User: How can a small protein grip an exposed strand that offers backbone hydrogen bonds, but whose side chains mix small hydrophobic groups with charged glutamates? That is the problem at this site on a HutD-family protein from Enterococcus.

Target sequence: MFEKKGNQDYVTRAWSGGQTTEILIAPEDSCLTKRNFDFRLSTATVASKTTEFSDFTGYERFIMSLDAPITLQHQNIMIPLQPFEIYRFDGGTTMQSHGKCQDFNVIFKKKYQVSVTVLQNNETVVLFTKGQSILYALQTIKVEVSALETVAEVLLQKGESLVLKGQKQLHVISQKTSFSRNKVAVLTQIKE

Starting minibinder: MRRRLVWMTARLRWRGADVRLRVLLDAPVDARGRPLVDPDDLSDPDAQRQFRAAARLVLGPDR

Computed backbone of the complex, before any changes:
């Protein structure tokens, strides 16, 4: 499978503390509020100084800020996170987030193996042999998808995503002319 | 007819995305070994078949 997604494909919903853009939910006919999904990827603009995460008992979560430091809080335990630090926690944990940011979030059933990594410019990654991969662009990038002696090249703008299945090689190349910042995409890999 | 494995590039529309596909094809060549197929415009049915087969392997089925 190969599918390019962008803002025209995403669902964005406002809430009291900001707004959330759903990049992908699986299965396609599932929804967040029914808790009948297998996994879901989202980004959010968090405009409140403090928010409380909804209960997702039965799921695991990854959370990561894309731009600003945040602090997670469980009861009296404070967990400071810098941008691009990945944090995994049980979805049933009572958790607050402190700090305004743009974030990236993955919620998934415990039966799945999920890897979330931040790719740097010119990085090459071999995808899981079986499973689904989602590449989310943090800036304009060229993506080379390779298998055997075939290379497919696609351009992603900031905020666009690429959904892939099966074992392939990805190579990601920034299209910015001069930049010292090398974090160019978030790769989520999911297998059962 | 003489045929060789050559790198060919074409642009495709695949599941609504613009994709530039580079494939090692089995293509007919002229007396100097140059491919008879335009790398940017695949009018030859056999080259098109090979390109679509390669696209399916890397990208999965087209909708």
């Amino acid at each position: 499978m190969f599918e390019k997604k962008g803002n025209q494909d995403y669902v964005t919903r406002a809430w009291s503390g900001g707004q959330t853009t759903e990049i992908l939910i699986a299965p396609e006919d599932s929804c967040l509020t029914k808790r009948n999904f297998d996994f879901r990827l989202s980004t959010a603009t968090v405009a409140s100084k403090t928010t409380e995460f909804s209960d997702f008992t039965g799921y695991e979560r990854f959370i990561m800020s894309l731009d600003a430091p945040i602090t997670l809080q469980h009861q009296n335990i404070m967990i400071p996170l810098q941008p691009f630090e990945i944090y995994r926690f049980d979805g049933g944990t009572t958790m607050q987030s402190h700090g305004k940011c743009q974030d990236f979030n993955v919620i998934f059933k415990k039966k799945y193996q999920v890897s979330v990594t931040v790719l740097q410019n010119n990085e090459t990654v071999v995808l899981f042999t079986k499973g689904q991969s989602i590449l989310y662009a943090l800036q304009t990038i060229k993506v080379e998808v390779s298998a055997l002696e075939t290379v497919a090249e696609v351009l992603l703008q900031k905020g666009e995503s690429l959904v892939l299945k099966g074992q392939k090689q990805l190579h990601v190349i920034s299209q910015k002319t001069s930049f010292s910042r090398n974090k160019v995409a978030v790769l989520t890999q999911i297998k059962e | 007819m003489r045929r060789r494995l050559v790198w060919m590039t074409a642009r495709l529309r695949w599941r609504g995305a613009d994709v530039r596909l580079r494939v090692l094809l089995d293509a007919p060549v002229d007396a100097r070994g140059r491919p008879l197929v335009d790398p940017d415009d695949l009018s030859d049915p056999d080259a098109q078949r090979q390109f679509r087969a390669a696209a399916r392997l890397v990208l999965g089925p087209d909708r």

Expert: The structures are computed rather than measured, and so is every verdict on whether a mutation helps, hurts or leaves binding alone. Initially, the binder's second strand pairs its backbone with target E149, V151 and E153, while its helix rests against target F2, V145, A147 and T150. Each design is built on the best so far, called the reference, and compared with it.

User: What does R15G do?

Expert: Predicted affinity rises, making this the reference. In the binder's loop, R15 only grazes target F2, whereas G15 forms a backbone hydrogen bond with target K4, perhaps because glycine turns more freely. Target F2 also trades binder partners, packing against W14 instead of V19 and bonding to the backbone of P61 instead of L59.

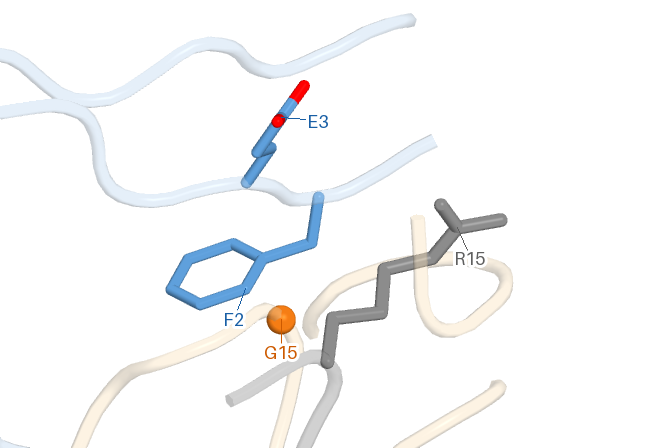
R15G beside target F2 and E3, with the old side chain gray, the new residue orange and target residues blue. Dashes in these pictures mark polar contacts in a single prediction; a bond that most other predictions lack is treated as absent in the text.

User: And L59M, in the helix?

Expert: Computed binding holds steady, so L59 stays. Methionine keeps leucine's contacts with target F2 and A152 but misses V145. New packing along the binder's second strand may compensate.

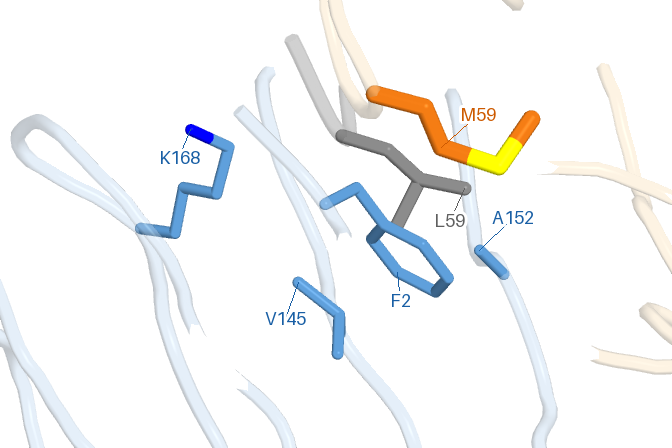
L59M with target F2, V145, A152 and K168.

User: What about A17G, in the second strand?

Expert: The modelled interaction gets weaker. Alanine's methyl group rests against target K4, which glycine hardly reaches. Losing that packing, and possibly loosening the strand, could account for the decline.

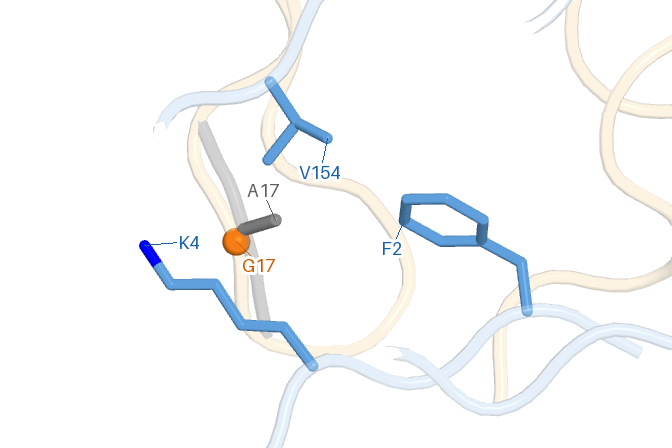
A17G near target F2, K4 and V154.

User: How does P61D fare?

Expert: Predicted binding is essentially unchanged, and the reference stands. In the binder's tail, aspartate gives up proline's backbone hydrogen bond with target F2 and finds no lasting partner, suggesting that this bond contributes little.

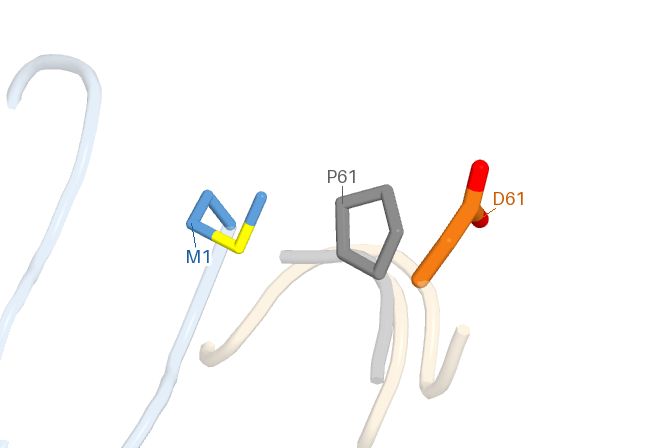
P61D alongside target M1.

User: What happens with R22I?

Expert: Computed binding goes down sharply. Binder R22 pairs its backbone with target V151 from the second strand. Isoleucine could in principle do likewise, but this design cannot be placed reliably on the target, so contacts offer no explanation.

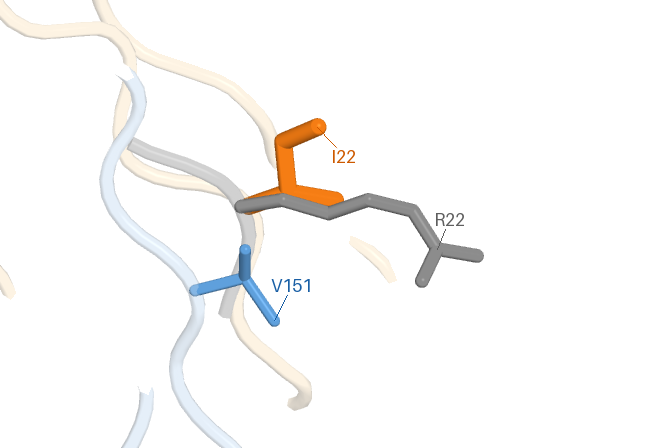
R22I overlaid on the reference pose, near target V151.

User: And V19Q, on the same strand?

Expert: Predicted affinity falls steeply. Valine sits against target A152 and V154, a hydrophobic patch that probably suits a polar amide poorly. That remains an inference, since no dependable bound arrangement emerges for the glutamine design.

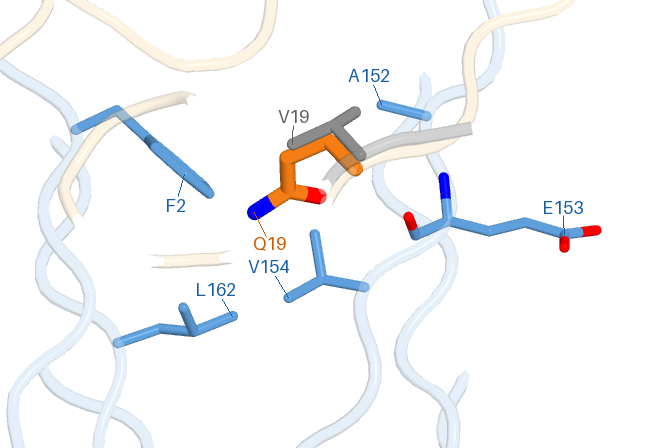
V19Q superimposed on the reference pose, with target F2, A152, E153 and V154.

User: What does A17V/R22N/L59M give?

Expert: A much weaker modelled interaction. V17 touches target F2 and V154 as well as K4, N22 keeps the backbone pairing and adds a hydrogen bond to target E153, and M59 again misses target V145. Meanwhile, binder G15 and W14 lose their holds on target K4 and F2. L59M is neutral alone, so suspicion falls on the other mutations or on the combination.

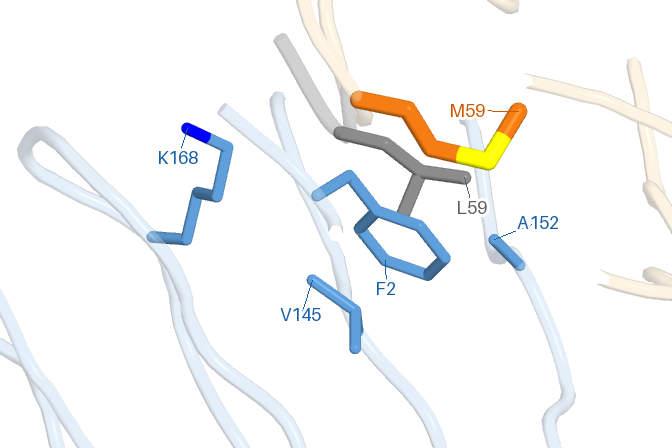
L59M from the combined design, with target F2, V145, A152 and K168.

User: How about R22P/A47Y/P61D?

Expert: Predicted binding is greatly reduced, and the binder's placement becomes uncertain. Proline lacks the backbone amide hydrogen and might disrupt pairing with target V151. However, the helix also gains a bulky tyrosine where A47 has no stable target contact, and only P61D has been seen alone, so the cause is unresolved.

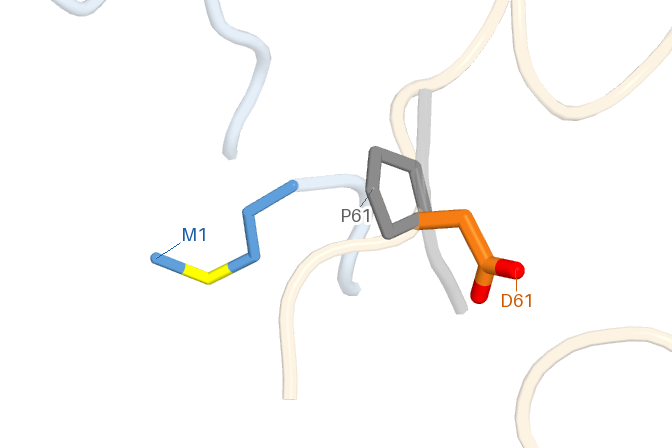
P61D from the combined design, laid over the reference pose near target M1.

User: What does R63Q do at the binder's end?

Expert: Predicted affinity stays about level, so R63 remains. A backbone hydrogen bond with target F2 gives way to packing against target M1, apparently an even trade.

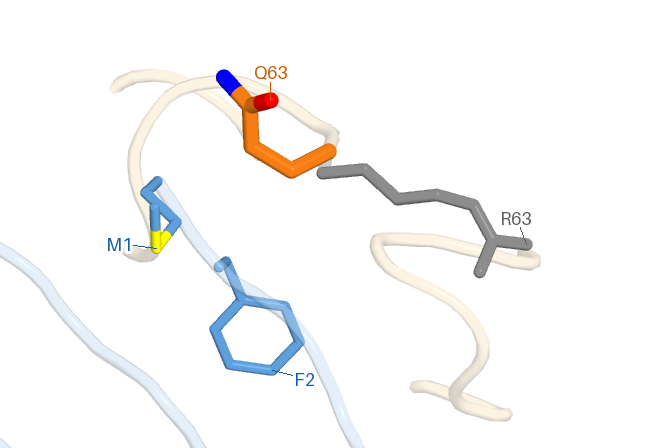
R63Q next to target M1 and F2.

User: And A17S?

Expert: Computed binding goes down a long way. Serine still touches target K4, but the backbone bonds from binder G15 to target K4 and from binder P61 to target F2 disappear. The hydroxyl may unsettle the neighboring turn.

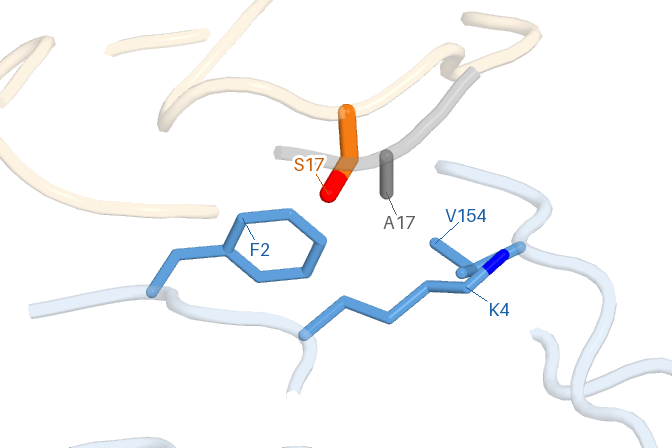
A17S with target F2, K4 and V154.

User: What comes of L59A?

Expert: Predicted binding is reduced. Alanine retains target F2 but no longer reaches V145 or A152, and a new backbone bond to target M1 apparently cannot compensate. Since methionine is tolerated, this position seems to need hydrophobic bulk.

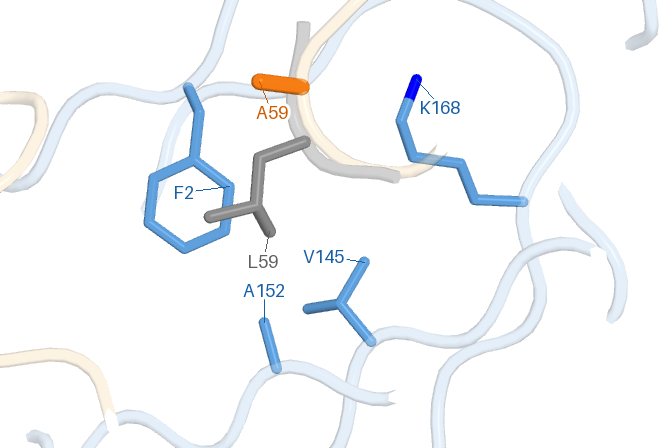
L59A among target F2, V145, A152 and K168.

User: How does W14Y, in the first strand, compare?

Expert: The modelled interaction gets stronger, and Y14 joins G15 in the reference. Either ring lies against target F2. Binder V19, R22 and A54 gain packing on target F2, V151 and T150 respectively, while binder L59 leaves target V145 and A152. The smaller ring may let the interface settle differently.

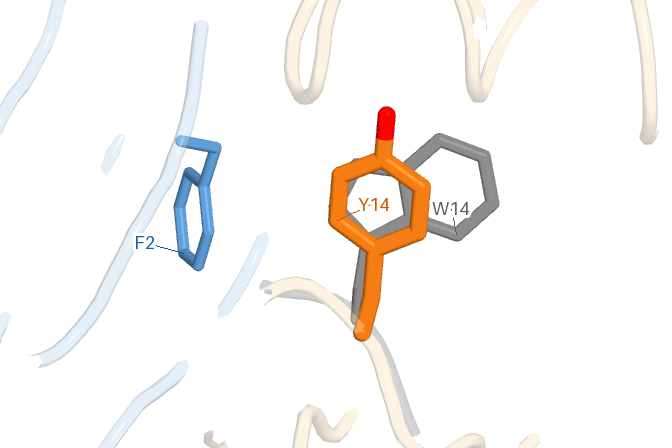
W14Y beside target F2.

User: What about R22Y?

Expert: Predicted affinity falls markedly. Tyrosine preserves the backbone bond and packing with target V151, and adds packing and a hydrogen bond to target E153. However, binder R20 loses its salt bridge to that glutamate, and binder V58 its hydrogen bond to target K168. These losses may outweigh the gains.

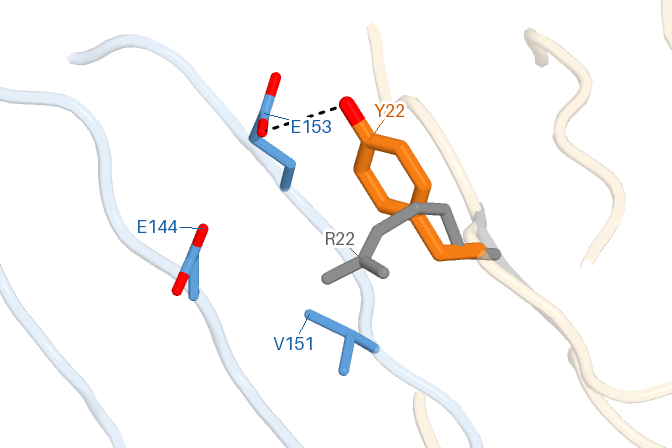
R22Y with target E144, V151 and E153.

User: And R22M?

Expert: The modelled interaction gets far weaker. Methionine keeps arginine's contacts with target V151, binder L24 gains a backbone bond to target E149, and binder V58 switches its bond from target K168 to Q167. The contacts explain little here, though losing positive charge near the target's glutamates may matter in this reference.

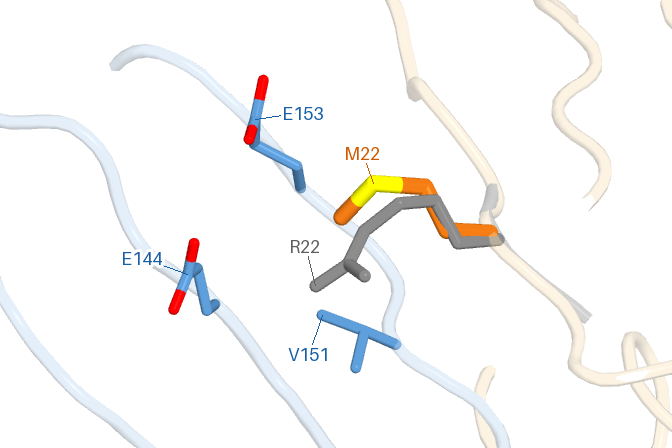
R22M near target E144, V151 and E153.

User: What does L5R/V23F/L24P do?

Expert: Computed binding goes up, and all three mutations enter the reference. In the first strand, L5 has no lasting target contact, whereas R5 forms a salt bridge with target E149. In the second, F23 packs against target T150, which valine only brushes, and P24 keeps leucine's contact with target E149. Charge pairing and fuller packing are both plausible contributors, but no mutation can be credited individually.

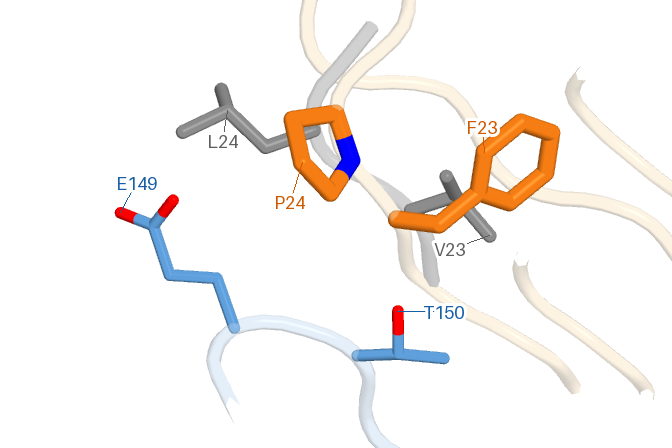
V23F/L24P beside target E149 and T150.

User: How does R22Y/L25V/P61D fare?

Expert: Predicted binding is about the same, leaving the reference in place. Y22 gives up the salt bridge that R22 now makes with target E144, keeps its hold on target V151 and adds packing against target E153. Binder positions 25 and 61 make no persistent target contact before or after.

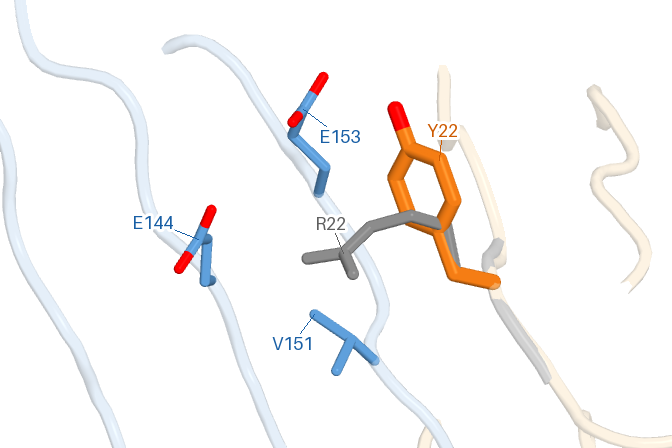
R22Y from the combined design, with target E144, V151 and E153.

User: And R22Y alone on this reference?

Expert: Computed binding again hardly moves, so R22 stays. Tyrosine makes the same exchange of contacts, while binder R20 stops packing against target E153. The tolerance therefore does not require L25V or P61D. A mutation that is very costly before L5R/V23F/L24P is neutral afterward, perhaps because the added charge or packing makes the interface less dependent on R22.

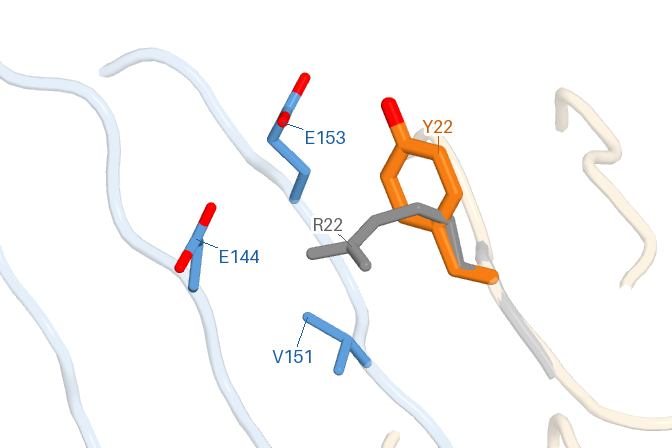
R22Y alone, beside target E144, V151 and E153.

User: Which design is best overall?

Expert: The one carrying L5R/W14Y/R15G/V23F/L24P, whose predicted binding is greatly improved over the start and whose interface is modelled with confidence.

Final sequence: MRRRRVWMTARLRYGGADVRLRFPLDAPVDARGRPLVDPDDLSDPDAQRQFRAAARLVLGPDR

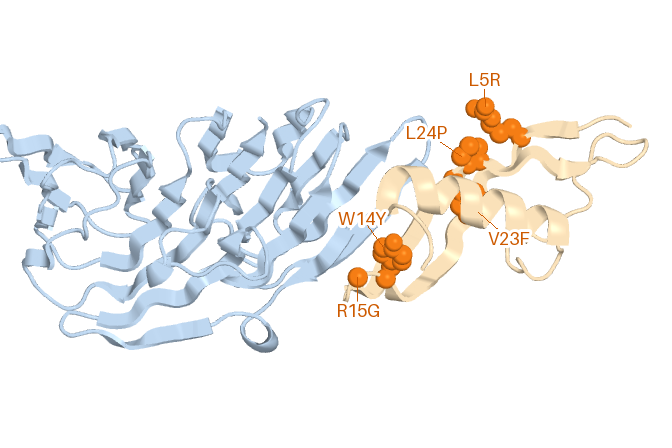
The whole final complex, with the target pale blue, the binder pale orange and side chains that differ from the start as orange spheres.

User: So what does this target want from a binder?

Expert: The predictions favor a strand that pairs its backbone with target E153 and V151 through binder positions 20 and 22, supported by hydrophobic side chains. Binder V19, L21, F23 and V58 cover the patch around target T150 and A152, while Y14 and a sizable nonpolar residue at 59 meet target F2. Near target K4, the preferred binder residues are glycine at 15 and alanine at 17. The best design also answers target E149, E153 and E144 with arginines at 5, 20 and 22, although the value of each salt bridge is not established.

The predictions argue against glycine or serine at binder position 17, glutamine at 19 and alanine at 59. Arginine is the safest choice at 22, where tyrosine is tolerated only with L5R/V23F/L24P present. The tail mutations at 61 and 63 make little difference, so computed binding appears to rest mainly on the paired strand, its turn and the packing around them.